Editing an antibody Fv against a YmgB/AriR family protein

The starting design is an antibody Fv modelled on a helical face of the biofilm development regulator YmgB/AriR family protein from Pantoea piersonii.

Target: MSDKSSEMLLCTLKEKALSDEAAVRYLTIGMIVCELIRAEKPVSRKSICCKLLKRLEQTQDKEEERIYYRLFRMLFGRQ

Starting design: VH: EVKLVESGGGLVQPGGSLSLSCAASGFASDDPAETWVRQPPGKALEWLALIQSEENGLTTEYSASVKGRFTISRDNSQSILYLQMNALRAEDSATYYCTRNLGDLFFLLYWGQGTTLTVSS VL: DIQMTQSPASLSVSVGETVTITCRATKNINNLLAWYQQKQGRSPQLLVYAASILRDGVPSRFSGSGSGTQFSLRINSLQSEDFGNYYCQHAYDPRITFGGGTKLEIK

The predicted pose of the binder on its target:
Amino acid sequence: MSDKSSEMLLCTLKEKALSDEAAVRYLTIGMIVCELIRAEKPVSRKSICCKLLKRLEQTQDKEEERIYYRLFRMLFGRQ
Amino acid sequence: EVKLVESGGGLVQPGGSLSLSCAASGFASDDPAETWVRQPPGKALEWLALIQSEENGLTTEYSASVKGRFTISRDNSQSILYLQMNALRAEDSATYYCTRNLGDLFFLLYWGQGTTLTVSS
Amino acid sequence: DIQMTQSPASLSVSVGETVTITCRATKNINNLLAWYQQKQGRSPQLLVYAASILRDGVPSRFSGSGSGTQFSLRINSLQSEDFGNYYCQHAYDPRITFGGGTKLEIK
């Protein structure tokens, strides 16, 4: 964890993730999961959807809104 | 604060035409799927039409009760959804609601207040 | 098209009671079902989506369940603000349909 090479690689991956729509979706889910864990709440499709809908209703950013819509599609699969 | 407001309802004679509009405000994006739903007085909800997002090609679907008579369309630059209604009949009398879906899913997340159409001689 | 059969058509009950409304689809729709509440003189509002997920702000006395072709909405400890009409709706494909509705009235 104190390895400078590992820290450099992680920073590079985070920058790549922020520029890639799929990676931003995965990061968004990860952040929601971390929020649930820190709040000692269950991690489930229901709890993730509840957090995700709150984010969707609060956002003023068109790119965030599109990410959240795509996440809902991913969570519910085929339509 | 997000809002959908329908307008254009009124009194029309049988065989007439009318165009409804639905103005969206307060939303971050103008690209979810959208629908029209109606409710005759004292009756159940009836889905009429759907238009998919621009990303999904603005494809449309119509219920059998209105296909060929009604046309759903939208103008993303103005955030307005339309329903052109032709060959109106007495059974088309209802309150008309516009909705915004949960993205590409078919859950109707946001609803307008409704606009009332009466078709009578 | 998929048809939704909702029952009962009406219920007359007292505050504090528990009620269950059911909805049946003519084909398997997985968990792709929504419930809407419409109070007198108001627009419908999404209450439950994906069969069991409550919209934010919906009281925990509401619960949805089911999958496939059979679904239920349960309201525990009914409150005066819960009276009105309830509709199920399949979200399985673009040609959505609603159930016939359930009118929930004060006894």

Every structure and outcome here is computed, not measured. HC and LC mark the binder's heavy and light chains, each numbered sequentially rather than by an antibody scheme.

HC L102, L105 and L109, with LC Y49 and A50, cover a hydrophobic patch of target C49, L53, F72 and F76. Around it, salt bridges join HC E55 to target R70, HC D104 to target R73, and LC R55 to target E57. The first HC loop lies against target Q60, E65 and Y69. Each design is built on the best so far, the incumbent.

1. HC E55→Y + HC L109→Q. The glutamate pairs with target R70, and the leucine rests on target L53. The design ranks far worse than the start. No reliable pose emerges, but giving up a charge pair and a hydrophobic contact together is a plausible cause.

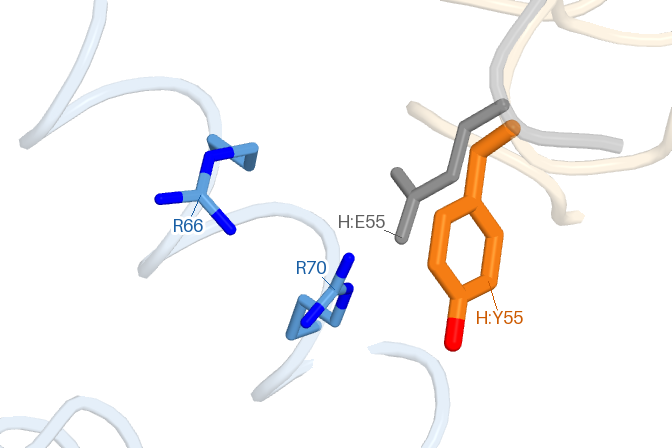
HC E55→Y near target R66 and R70, with the old side chain gray, the new one orange and target residues blue. Here and below, any dashes link polar atoms that lie close in one sampled model; a bond that most other predictions lack is treated as absent in the text.

2. HC F27→H + HC A28→T. The phenylalanine has no stable contact, while the alanine touches target Q60 and E65. Predicted binding is far weaker. The binder's placement is too uncertain to show why.

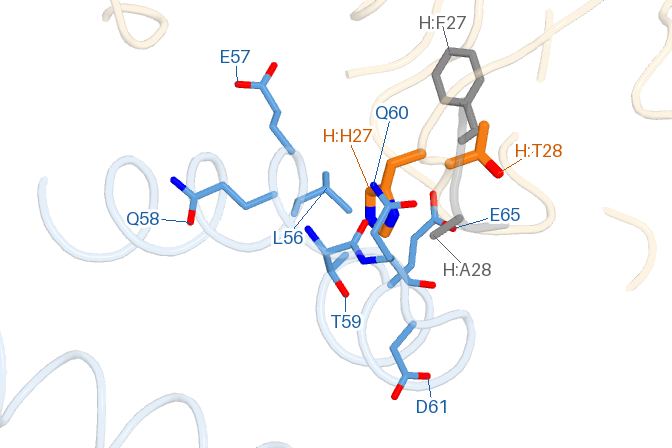
HC F27→H + HC A28→T near target Q60, D61 and E65.

3. LC N31→Q + LC D56→Q. The old residues graze target R45 and K54, respectively. This design ranks worse and has no dependable pose. Removing an acid near a lysine may cost some attraction.

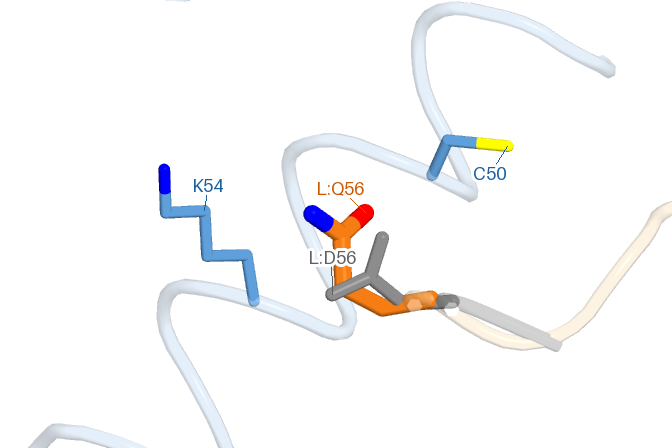
LC D56→Q beside target C50 and K54.

4. HC A28→E + LC I53→F. The alanine sits against target Q60 and E65, the isoleucine against target K46 and C49. By the model, binding is far less likely. The pose is unresolved, though target E65 could repel the glutamate, and the ring could crowd its site.

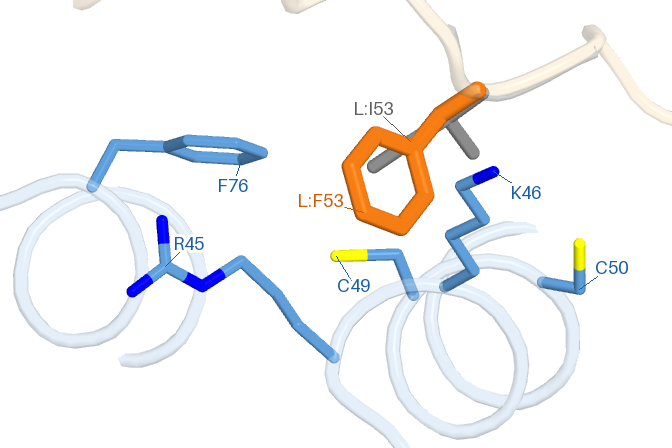
LC I53→F among target K46, C49 and F76.

5. LC Y49→F + LC S52→R. The framework tyrosine lies on target C49, L53 and F76, and the serine brushes target K46. Predicted binding weakens, so the start remains the incumbent. Without a trustworthy pose, the lost hydroxyl and the positive charge beside a lysine are only suspects.

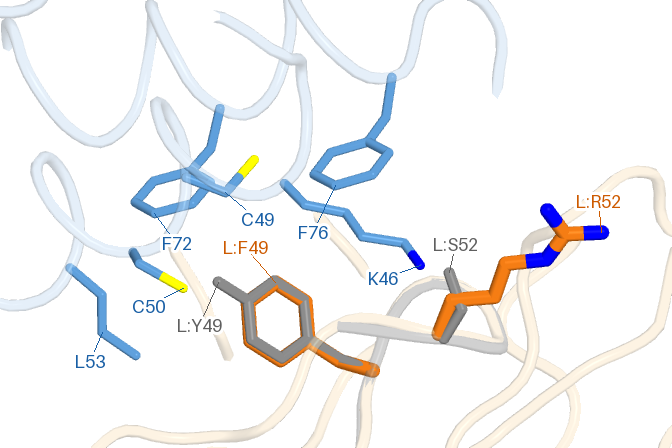
LC Y49→F + LC S52→R near target K46, C49, L53 and F76.

6. HC Y110→R + LC I53→L. The tyrosine, in the third HC loop, just reaches target E57, while the isoleucine contacts target K46 and C49. The design ranks far better and becomes the incumbent. HC R110 forms a salt bridge with target E65, and LC L53 keeps the isoleucine's partners. In the first HC loop, D31 gains a salt bridge to target R66 and F27 meets target Q60, as A28 loses its packing. The added charge pairs probably help, though neither edit is tested alone.

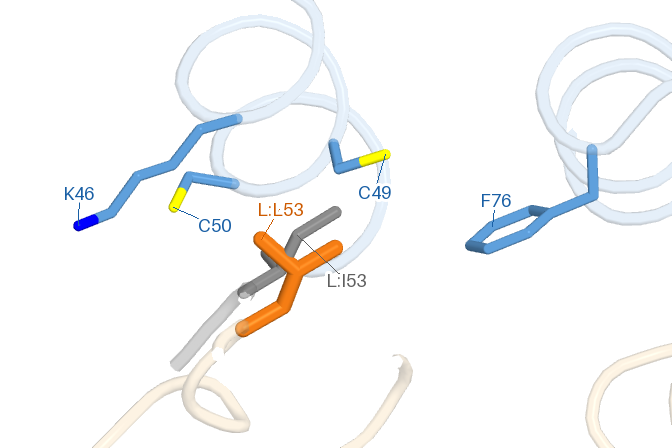
LC I53→L beside target K46 and C49.

7. LC L32→Y + LC D56→G. In the incumbent, the leucine touches target F76 and the aspartate lies against target K54. Predicted binding falls steeply. No pose is credible, but tyrosine may fit poorly beside the target ring, and glycine leaves no side chain for the lysine.

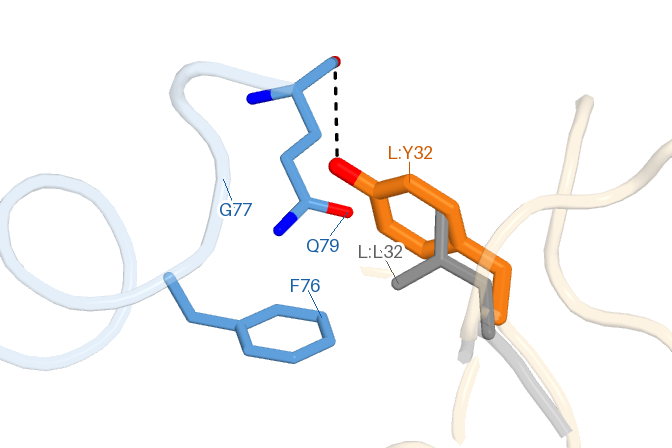
LC L32→Y near target F76, G77 and Q79.

8. HC N101→Q + LC D56→N. The asparagine skims target Y69, and the aspartate contacts target K54. The result ranks far worse. HC Q101 still only skims that tyrosine, while LC N56 hydrogen-bonds to the backbone of target C50. Elsewhere, HC D31 loses its salt bridge to target R66. That loss and the missing LC charge may outweigh the new bond.

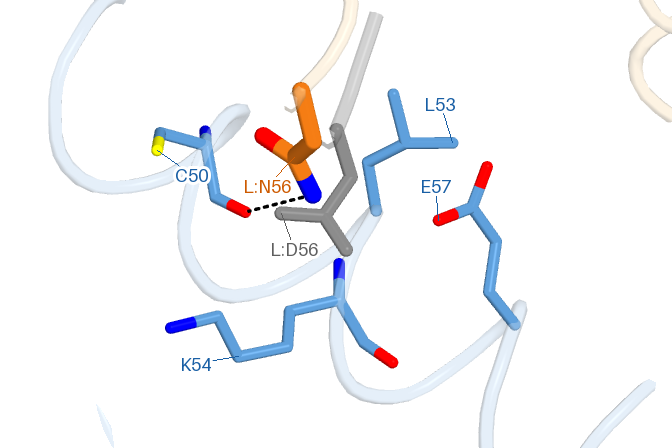
LC D56→N near target C50 and K54.

9. HC A28→T + LC L53→I. The alanine now lightly touches target K62 and E65, and the leucine rests on target K46 and C49. Predicted binding is stronger, and both edits carry forward. HC T28 hydrogen-bonds to target E65, while HC S29 gives up a hydrogen bond there. The restored isoleucine keeps the same partners, so the threonine's hydroxyl is the likelier, though unproven, explanation.

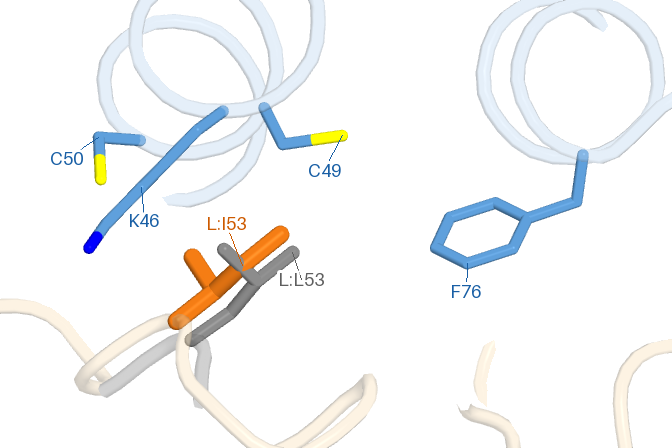
LC L53→I beside target K46 and C49.

10. HC F27→H + LC N31→D. The phenylalanine leans on target Q60, and the asparagine has no lasting contact. The model finds this design more likely to bind, making it the incumbent. LC D31 forms a salt bridge with target R45, a likely source of the gain, while HC H27 only grazes target E65. Both edits from design 2 are now present, which suggests that their effect depends on the surrounding sequence.

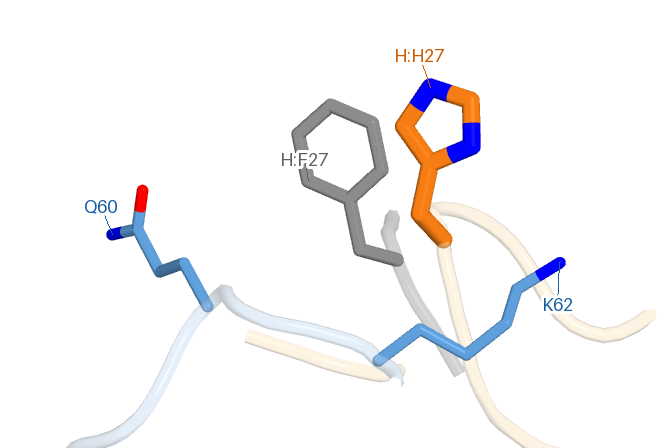
HC F27→H near target Q60 and K62.

11. HC G103→E + LC Y49→V. The glycine brushes target Y69. The tyrosine covers target C49 and L53 and hydrogen-bonds to that cysteine's backbone. This design ranks far below the incumbent. HC E103 gains a salt bridge to target R73, but LC V49 reaches only target L53, and HC T28 loses its hydrogen bond. The new charge pair apparently cannot offset these losses.

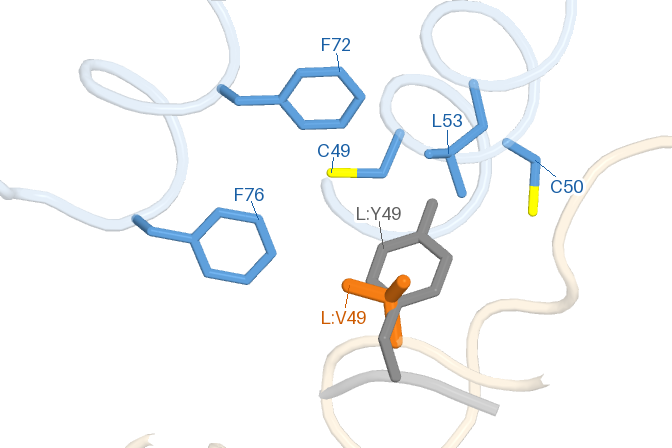
LC Y49→V among target C49, L53 and F76.

12. HC D104→S + LC R55→T. The aspartate pairs with target R73 and makes a backbone hydrogen bond to target R78. The arginine pairs with target E57 and touches target L53. Predicted binding is much weaker. Neither replacement holds a contact, the binder shifts, and HC E55 loses its bridge to target R73. The two charges probably help anchor the pose.

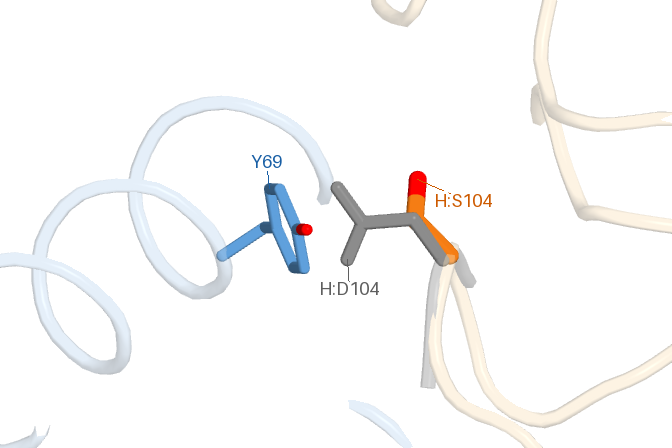
HC D104→S with target Y69.

13. HC F106→V + HC R110→N. The phenylalanine lies against target R78, while the arginine by now only grazes target L56 and E57. The design ranks worse. Both smaller residues lack steady contacts, and three links disappear: HC T28 to target E65, HC D31 to target R70, and HC D104 to target R78. The larger side chains may support the neighbouring loop contacts.

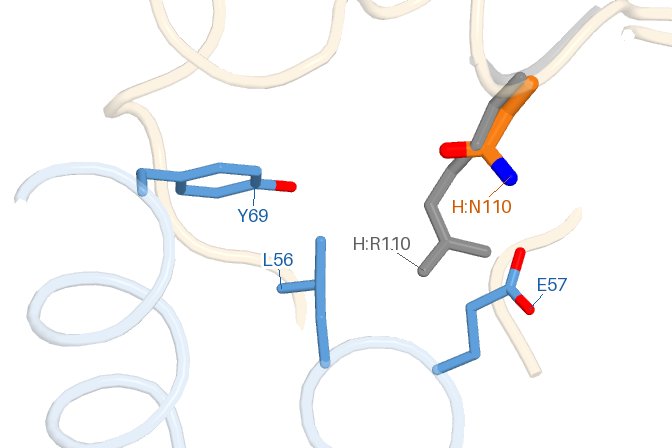
HC R110→N near target L56, E57 and Y69.

14. HC F106→G + LC D31→W. The phenylalanine contacts target R78, and the aspartate pairs with target R45. Binding becomes far less likely in the model. The tryptophan touches target R45 and F76 but cannot form a salt bridge, and the glycine holds no contact. The same three links vanish as in design 13, consistent with a supporting role for HC F106.

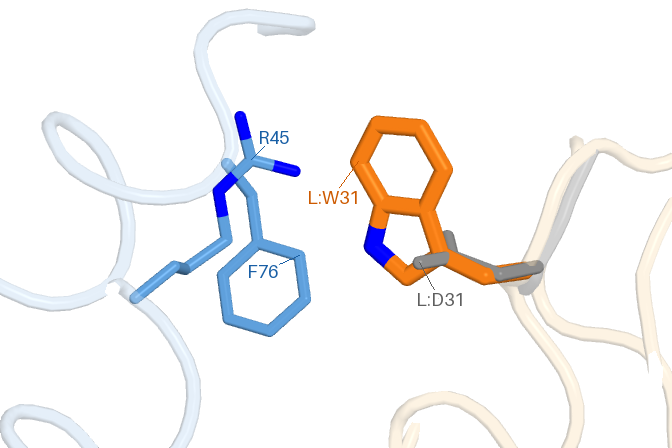
LC D31→W beside target R45 and F76.

15. HC L102→I + HC G103→M. The leucine sits on target F72, and the glycine just meets target Y69. The pair ranks far worse, with no reliable pose to inspect. Branching near the backbone and added bulk might distort the third HC loop.

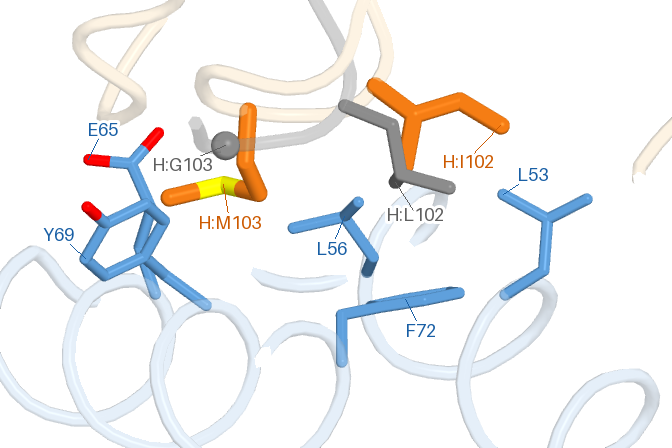
HC L102→I + HC G103→M near target Y69 and F72.

16. HC E55→W + LC A50→E. The glutamate bridges target R70 and R73, and the alanine touches target F76. Predicted binding drops sharply. The placement is uncertain, but the edits plausibly remove two salt bridges and push a charge into the hydrophobic patch.

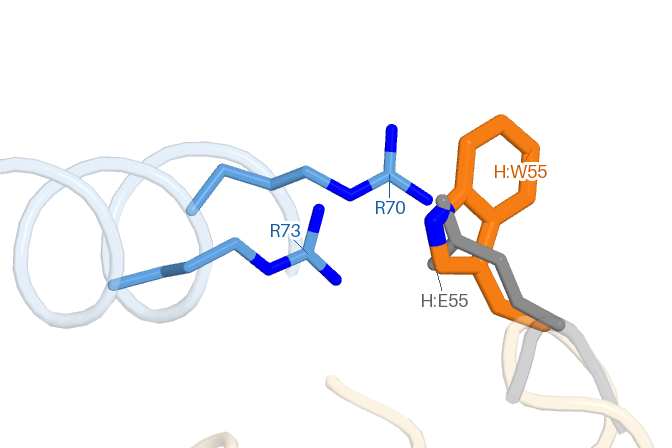
HC E55→W beside target R70 and R73.

Design 10 is the best overall. It carries HC F27→H + HC A28→T + HC Y110→R + LC N31→D, ranks far better than the start, and has a confidently predicted interface.

Final design: VH: EVKLVESGGGLVQPGGSLSLSCAASGHTSDDPAETWVRQPPGKALEWLALIQSEENGLTTEYSASVKGRFTISRDNSQSILYLQMNALRAEDSATYYCTRNLGDLFFLLRWGQGTTLTVSS VL: DIQMTQSPASLSVSVGETVTITCRATKNINDLLAWYQQKQGRSPQLLVYAASILRDGVPSRFSGSGSGTQFSLRINSLQSEDFGNYYCQHAYDPRITFGGGTKLEIK

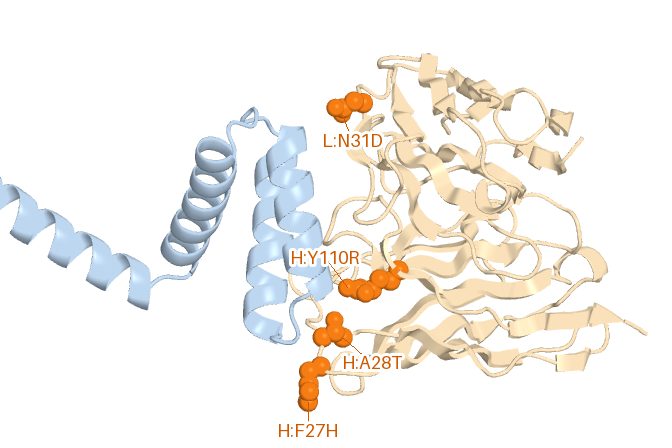
The final complex, with the target pale blue, the binder pale orange and side chains that differ from the start as orange spheres.

Against this target, the predictions favor a hydrophobic centre ringed by complementary charges. HC L102, L105, F107 and L109, with LC L32, Y49, A50 and I53, cover target C49, L53, F72 and F76. HC F106 adds a ring against target R78.

At the rim, the favored partners for the target's arginines are acids: LC D31 for R45, HC D31 for R66 and R70, HC E55 for R70 and R73, and HC D104 for R73. Target E57 takes LC R55, and target E65 takes the small hydrogen-bond donor HC T28. HC R110 arrives with the largest gain, although its salt bridge does not persist.

The predictions disfavor removing rim charges, replacing LC D56, shrinking LC Y49 or HC F106, and putting polar or bulkier groups into the centre. Because every design pairs two edits, these preferences for individual positions remain inferences.